The target was an IrrE N-terminal-like domain-containing protein from Paenibacillus.

Target sequence: MAKVPFISLEQMEAITEKILMQYGFPIDSSDSSSIEVPVDEIIEFHFGLDIEWDVIDHFDPSGLVMAAIFPRKRKIVMNESCRDLFEEKIGTMHFTMAHELGHWVLHVDDEFDDQLSISIEDEEIYYCRSFSKKPPEEVQADMFAGCLLMPKPIFIQTINDLKENTNKITFRHLYKIADMFKVTISALKVRLHSLNLLYIDDKGRIHNSREDSDGQLSF

Starting minibinder sequence: SERERLLKEFKELVDKYVEEFKEFAKIVEDSGIKTKKAKHLLKDIYRVIRIMELAVEFNKKADFDMKEQIAKIKDFRKRKKKKIKKDIKEVL

This is the structural model for those sequences.
């Protein structure tokens, strides 16, 4: 695709909430003690995509490749070289998987009804890597991952409960929230900022909102 | 009701498949091989079991097309059985 359509945050939330509801994940239940979204189960059971492990470092000699998607083979390959990292940092693994699923959902051409042959030789390779300037499809895959792993209703409830029960919110509290959702602290910060629930400024200070941060930093 | 009958069928399939994958896990455990690859294979087998058990719990809570869910669990089991059998040959 030469051009990627714009997707708003609200549209992305609707896309991911539909997926979670179709899978049967309760996005608005307050009774669940576990709020982890089982992204590997959604990939393999709901979407029927395989998750495989292989050494794929050679896909990008200039940077670490964490995963790749092979749409025609209906599989996501996690980099075996990163396996220990993923086991130590489960949030990184979950975000990586969700990012690749985002490419499947948003960026793979969907004429599958007319393509009964699974032996299409051309491979479209999508991989997760760090960029200093991200293409639009990578931004969308990141947005998809954040929205999928931190569903808006239960995420807002969780953060509001924290605000009501804590006088001063610290990074220890944020790391505990990240562990509850099984996401990275970086993904948590992005989600907090996008919903204006908490704001972490460039010096690591935590504010109740961006407006509070602006007031403190204003001239 | 038809939904209740299909839910029961789904759970019976999962129980059967879970026992099948527990047999694979036992094969890896009984081998005595404790390489990093063998430990990862064992974790992968238990992940397959977890996925199937969680699907039972979600099907109780959501209004799914249960015929579609039965087809999905059969496909999932088929794909994972093939992969695990291959992995056992390579790791052991």
């Amino acid at each position: 695709m030469a051009k990627v359509p714009f997707i708003s945050l609200e549209q992305m939330e609707a896309i991911t909430e539909k997926i979670l509801m179709q899978y049967g994940f309760p996005i608005d239940s307050s009774d669940s003690s576990s709020i982890e979204v089982p992204v590997d189960e959604i990939i393999e059971f709901h979407f029927g995509l395989d998750i495989e492990w292989d050494v794929i470092d050679h896909f990008d000699p200039s940077g670490l490749v964490m995963a790749a998607i092979f749409p025609r083979k209906r599989k996501i390959v996690m980099n075996e070289s990163c396996r220990d990292l993923f086991e130590e940092k489960i949030g990184t693994m979950h975000f990586t998987m969700a990012h690749e699923l985002g490419h499947w959902v948003l960026h793979v051409d969907d004429e599958f009804d007319d393509q009964l042959s699974i032996s299409i030789e051309d491979e479209e390779i999508y991989y997760c890597r760090s960029f200093s300037k991200k293409p639009p499809e990578e931004v969308q895959a990141d947005m998809f991952a954040g929205c999928l792993l931190m569903p808006k209703p239960i995420f807002i409830q969780t953060i509001n409960d924290l605000k009501e029960n804590t006088n001063k919110i610290t990074f220890r509290h944020l790391y505990k929230i990240a562990d509850m959702f099984k996401v990275t602290i970086s993904a948590l910060k992005v989600r907090l900022h996008s919903l204006n629930l908490l704001y972490i400024d460039d010096k690591g200070r935590i504010h109740n909102s961006r407006e509070d941060s602006d007031g403190q930093l204003s001239f | 009701s038809e939904r209740e009958r299909l839910l029961k069928e789904f759970k019976e399939l999962v129980d059967k498949y879970v026992e099948e994958f527990k047999e694979f896990a036992k094969i890896v455990e009984d081998s005595g091989i404790k390489t990093k690859k063998a430990k990862h294979l064992l974790k992968d087998i238990y992940r397959v079991i977890r996925i199937m058990e969680l699907a039972v719990e979600f099907n109780k809570k959501a209004d799914f097309d249960m015929k579609e869910q039965i087809a999905k669990i059969k496909d999932f089991r088929k794909r994972k059985k093939k992969k695990i059998k291959k992995d056992i040959k390579e790791v052991l």

All structures and effects on binding described here were computed, not measured.

The first mutant carried K72L. In the binder's third helix, K72 lay against target F45 and formed a hydrogen bond with target H46. The mutant ranked worse than the starting design, which remained the parent sequence. No reliable bound arrangement emerged, but leucine's side chain cannot form hydrogen bonds, so losing the link to H46 was a plausible cause.

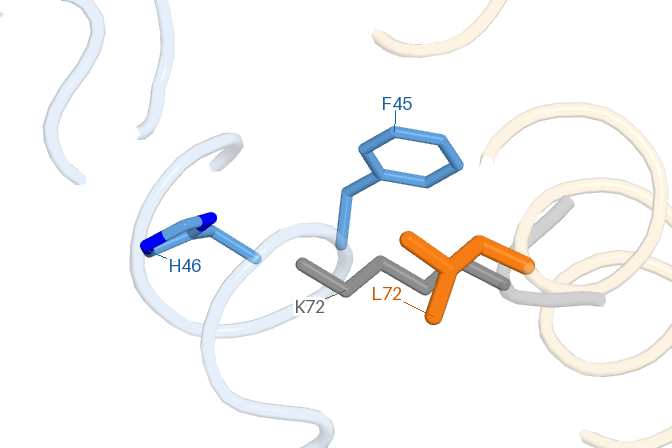
K72L beside target F45 and H46, with the old side chain in gray, the new one in orange and target residues in blue. Throughout, dashed lines are the polar contacts of just the one model drawn; only those that persist from model to model count as bonds in the text.

R79E changed a helix 3 arginine that hydrogen-bonded to the backbone of target E44, rested on target G48 and formed a salt bridge with target D50. Predicted affinity decreased sharply, and the mutant could not be placed on the target with confidence. Glutamate cannot donate that hydrogen bond and would probably be repelled by D50.

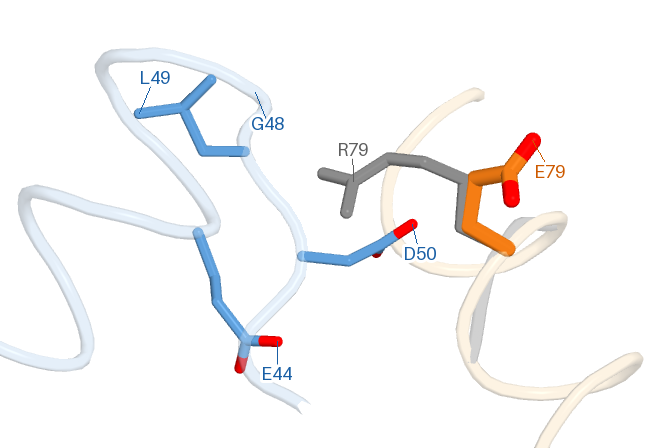
R79E overlaid on the parent's pose, with target E44, G48, L49 and D50.

The neighboring binder residue, K80, formed a salt bridge with target E44. The mutation K80E was predicted to impair binding severely. The modelled complex was too uncertain to interpret, though replacing an attractive charge pair with two acids was the likely problem.

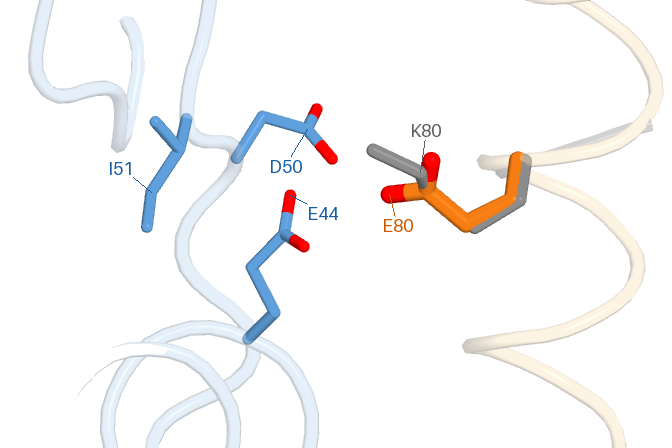
K80E superimposed on the parent's pose, near target E44, D50 and I51.

In helix 2, R50H replaced an arginine that paired with target E41. This mutant ranked about level with the parent sequence and was not kept. Histidine only grazed E41, suggesting that this salt bridge contributed little overall.

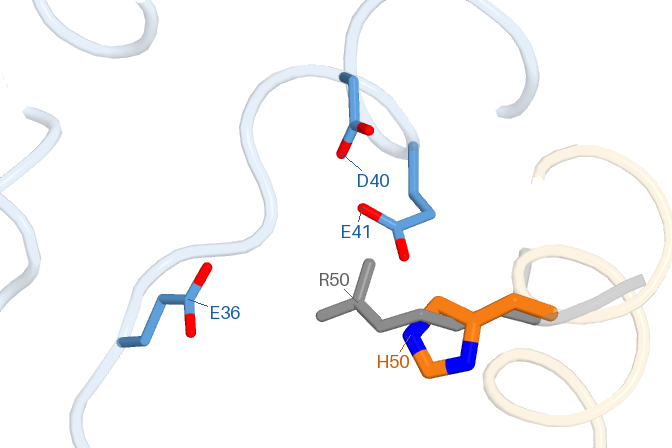
R50H with target E36, D40 and E41.

Binder H40, earlier in the same helix, leaned against target R83. With H40Q, predicted affinity was essentially unchanged, and the parent sequence stayed in place. Glutamine made only marginal contact with R83, so close packing there appeared dispensable.

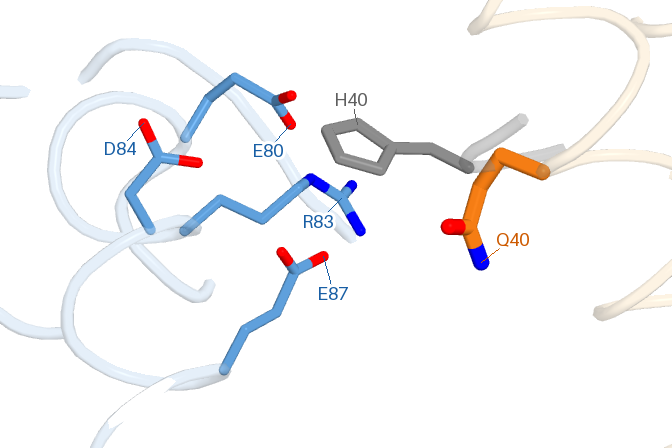
H40Q with target E80, R83, D84 and E87.

K43G removed a helix 2 side chain that formed a salt bridge with target E87. The ranking hardly moved, and the mutation was not carried forward. Glycine had no persistent contact with the target. The original pair may have been worth little, as is common where water competes for charged groups.

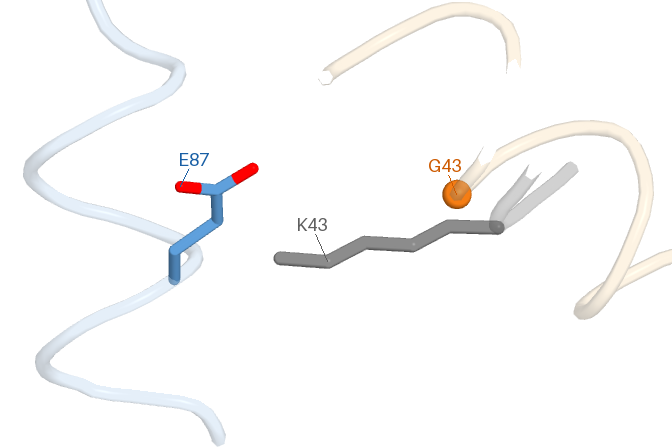
K43G opposite target E87.

F64L altered the loop between helices 2 and 3, where F64 sat against target Y23 and G24. Predicted affinity increased greatly, and this mutant became the parent sequence. Leucine touched the same two residues, so the contacts alone did not explain the gain. A smaller, branched side chain may have fitted more comfortably against this surface than the rigid ring did.

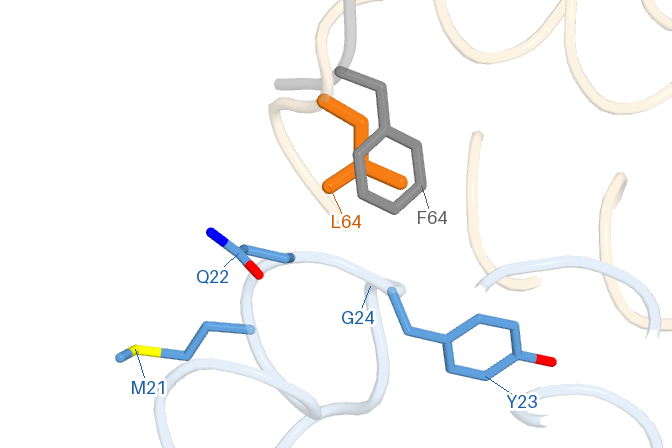
F64L beside target M21, Q22, Y23 and G24.

On this new background, F76E replaced a helix 3 phenylalanine that covered target E44 and F45. The mutant ranked far worse and yielded no trustworthy binding geometry. It probably lost nonpolar packing while also bringing a negative charge close to E44.

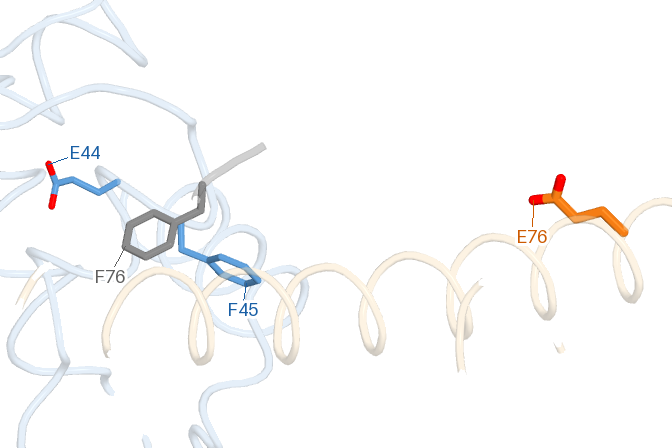
F76E overlaid on the parent's pose, with target E44 and F45.

Binder I51, in helix 2, was in contact with target E41. I51Y was predicted to impair binding strongly, and the binder's placement became uncertain. Tyrosine is considerably longer than isoleucine and may not have fitted between the binder and target helices.

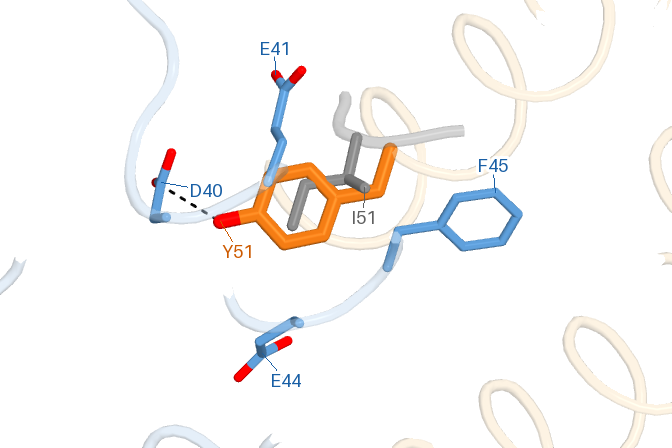
I51Y among target D40, E41, E44 and F45.

K72L was then tried in the parent sequence containing F64L, where the lysine still met target F45 and hydrogen-bonded to target H46. Predicted affinity decreased steeply. This time the complex could be interpreted: leucine retained the contact with F45 but lost the bond to H46. That supported the inference that lysine's polar tip mattered, beyond any packing by its hydrocarbon stem.

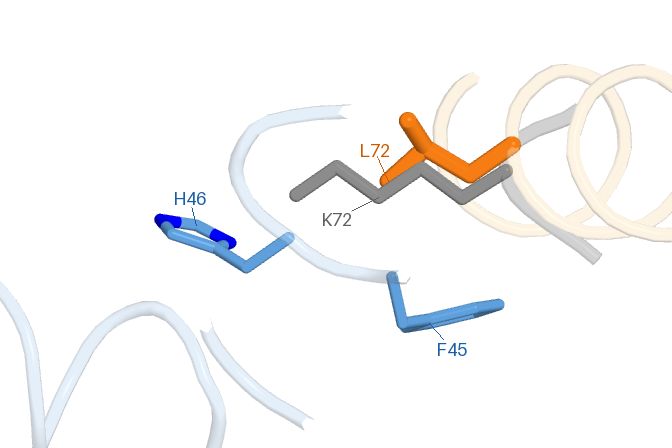
K72L in the F64L background, with target F45 and H46.

F76N put a small, neutral amide in place of the binder ring that lay across target E44 and F45. It ranked far below the parent sequence, with no dependable model of the complex. Because both an acidic and a neutral replacement fared badly, charge repulsion could not be the whole explanation at this position. Loss of the large nonpolar surface was the likelier shared cause.

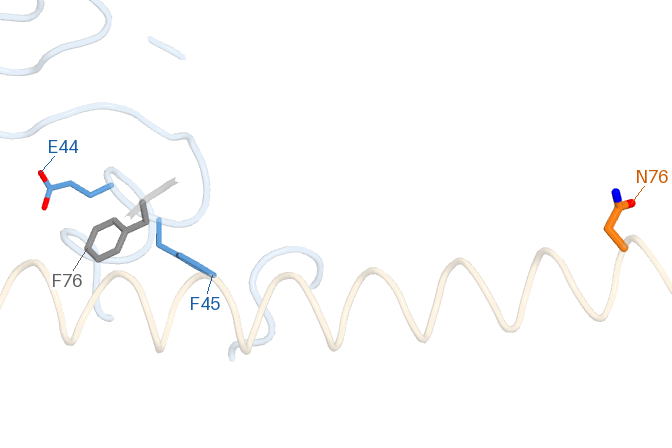
F76N superimposed on the parent's pose, beside target E44 and F45.

From helix 2, R47 made salt bridges with target D40 and E44. Reversing its charge with R47E caused a large decrease in predicted affinity. The new contacts could not be assigned reliably, but a glutamate facing those acids would be expected to turn attraction into repulsion.

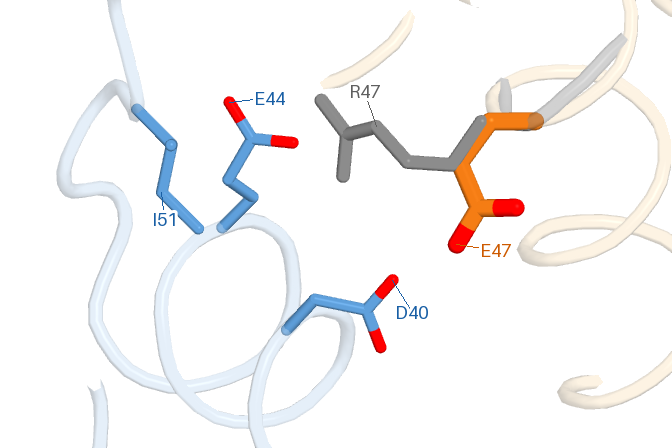
R47E overlaid on the parent's pose, with target D40, E44 and I51.

I73F exchanged a helix 3 isoleucine that rested on target F45 for an aromatic residue. The mutant ranked worse. Phenylalanine still reached F45, so no lost contact accounted for the result; its greater bulk or flatter shape may have suited the space less well.

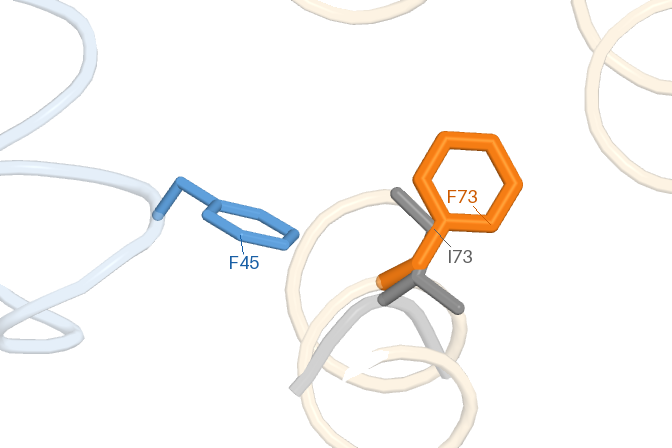
I73F next to target F45.

R79Y revisited the binder arginine that engaged target G48, D50 and the backbone of E44. The mutation was predicted to impair binding greatly and left the bound orientation unresolved. Tyrosine, like the glutamate tried earlier, could not form a salt bridge with D50. Both results pointed to a need for arginine's positive charge and hydrogen-bonding reach.

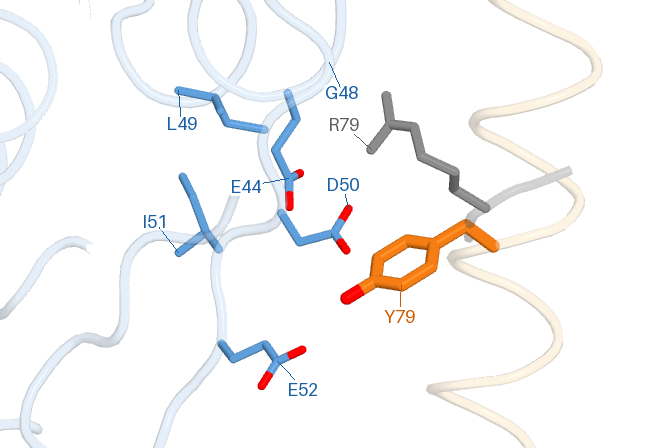
R79Y with target E44, G48, L49, D50, I51 and E52.

In helix 1, F10V shortened a side chain that only brushed target F45. Predicted affinity stayed about the same, and the parent sequence was retained. Valine made no lasting contact with the target, consistent with a minor role for this position at the interface.

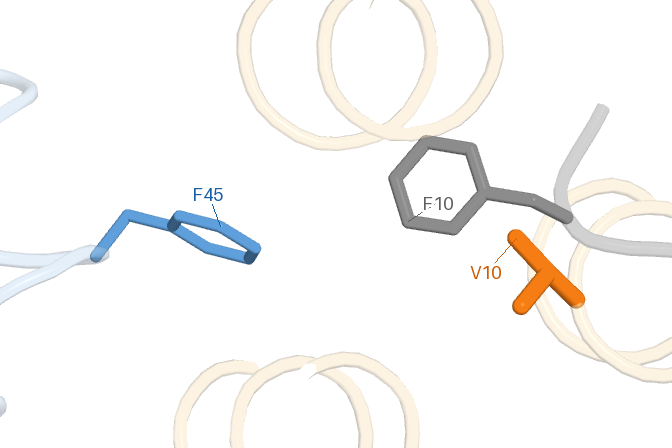
F10V near target F45.

Binder Q69, in helix 3, also bordered target F45, packing directly against it. Q69N ranked alongside the parent sequence and was not adopted. Asparagine, one methylene shorter, scarcely reached the ring, which suggested that not every contact around F45 was equally valuable.

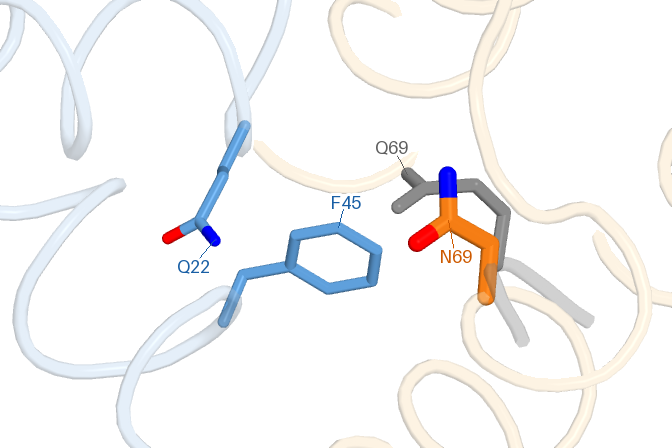
Q69N with target Q22 and F45.

F58I changed a residue near the end of helix 2 whose ring spread over target Y23, G24, F25 and P26. It was predicted to improve binding and joined F64L in the parent sequence. Isoleucine touched only Y23 and G24, so the benefit did not come from reaching more residues. As at binder position 64, a compact aliphatic group may have settled more easily against this patch.

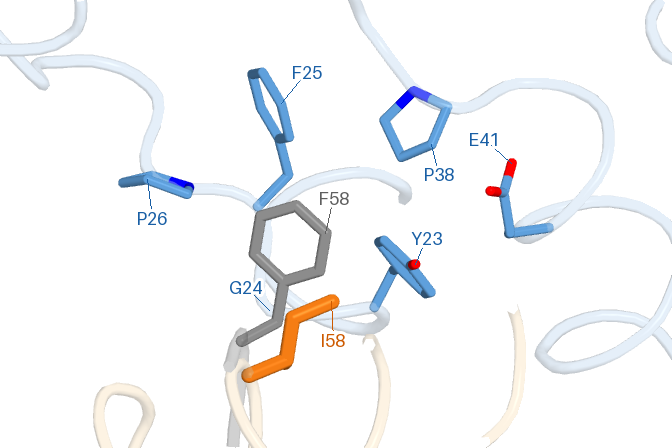
F58I with target Y23, G24, F25, P26, P38 and E41.

L54D introduced an acid in helix 2, where leucine had lain against target P38 and E41. The mutant ranked better and became the parent sequence. Aspartate lost the contact with P38 and stayed against E41, placing like charges close together, which did not explain an improvement. Elsewhere, binder Q69 regained packing against target F45 that the immediate parent lacked. A small shift of the binder may have helped, but the cause remained unclear.

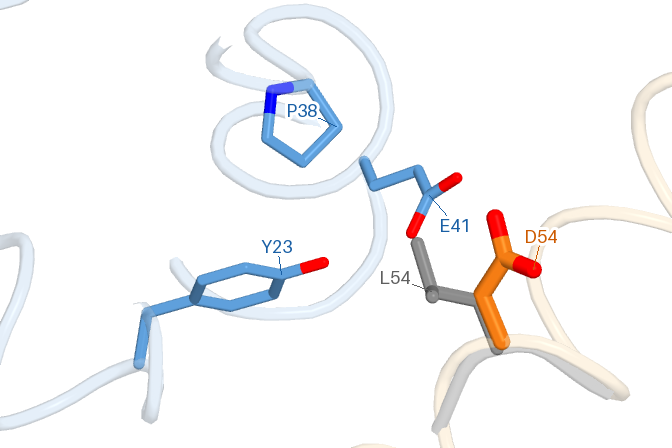
L54D beside target Y23, P38 and E41.

The best design overall was L54D+F58I+F64L. It ranked far better than the starting design, and its interface was predicted with confidence.

Final sequence: SERERLLKEFKELVDKYVEEFKEFAKIVEDSGIKTKKAKHLLKDIYRVIRIMEDAVEINKKADLDMKEQIAKIKDFRKRKKKKIKKDIKEVL

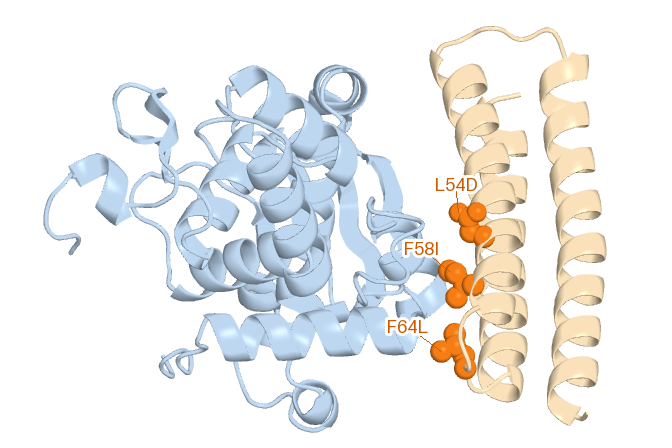
The whole final complex, with the target in pale blue, the binder in pale orange and the side chains of L54D+F58I+F64L as orange spheres.

Taken together, the predictions favored a binder that met this target's acidic surface with well-placed positive charges: R47 toward target D40 and E44, K80 toward target E44, and R79 toward target D50 and the E44 backbone. Around target F45, they favored a large nonpolar ring at binder position 76, isoleucine over phenylalanine at 73, and a lysine at 72 able to hydrogen-bond with target H46. Against target Y23 and G24, the aliphatic I58 and L64 were preferred to phenylalanines. Aspartate was preferred to leucine at binder position 54, though without a clear reason that would transfer to other sites. Binder positions 10, 40, 43, 50 and 69 each tolerated the one replacement tried.

The changes to avoid, according to the predictions, were charge reversal at binder positions 47, 79 and 80, loss of the polar interactions of K72 or R79, small polar or acidic residues in place of F76, and bulky aromatics at 51 and 73.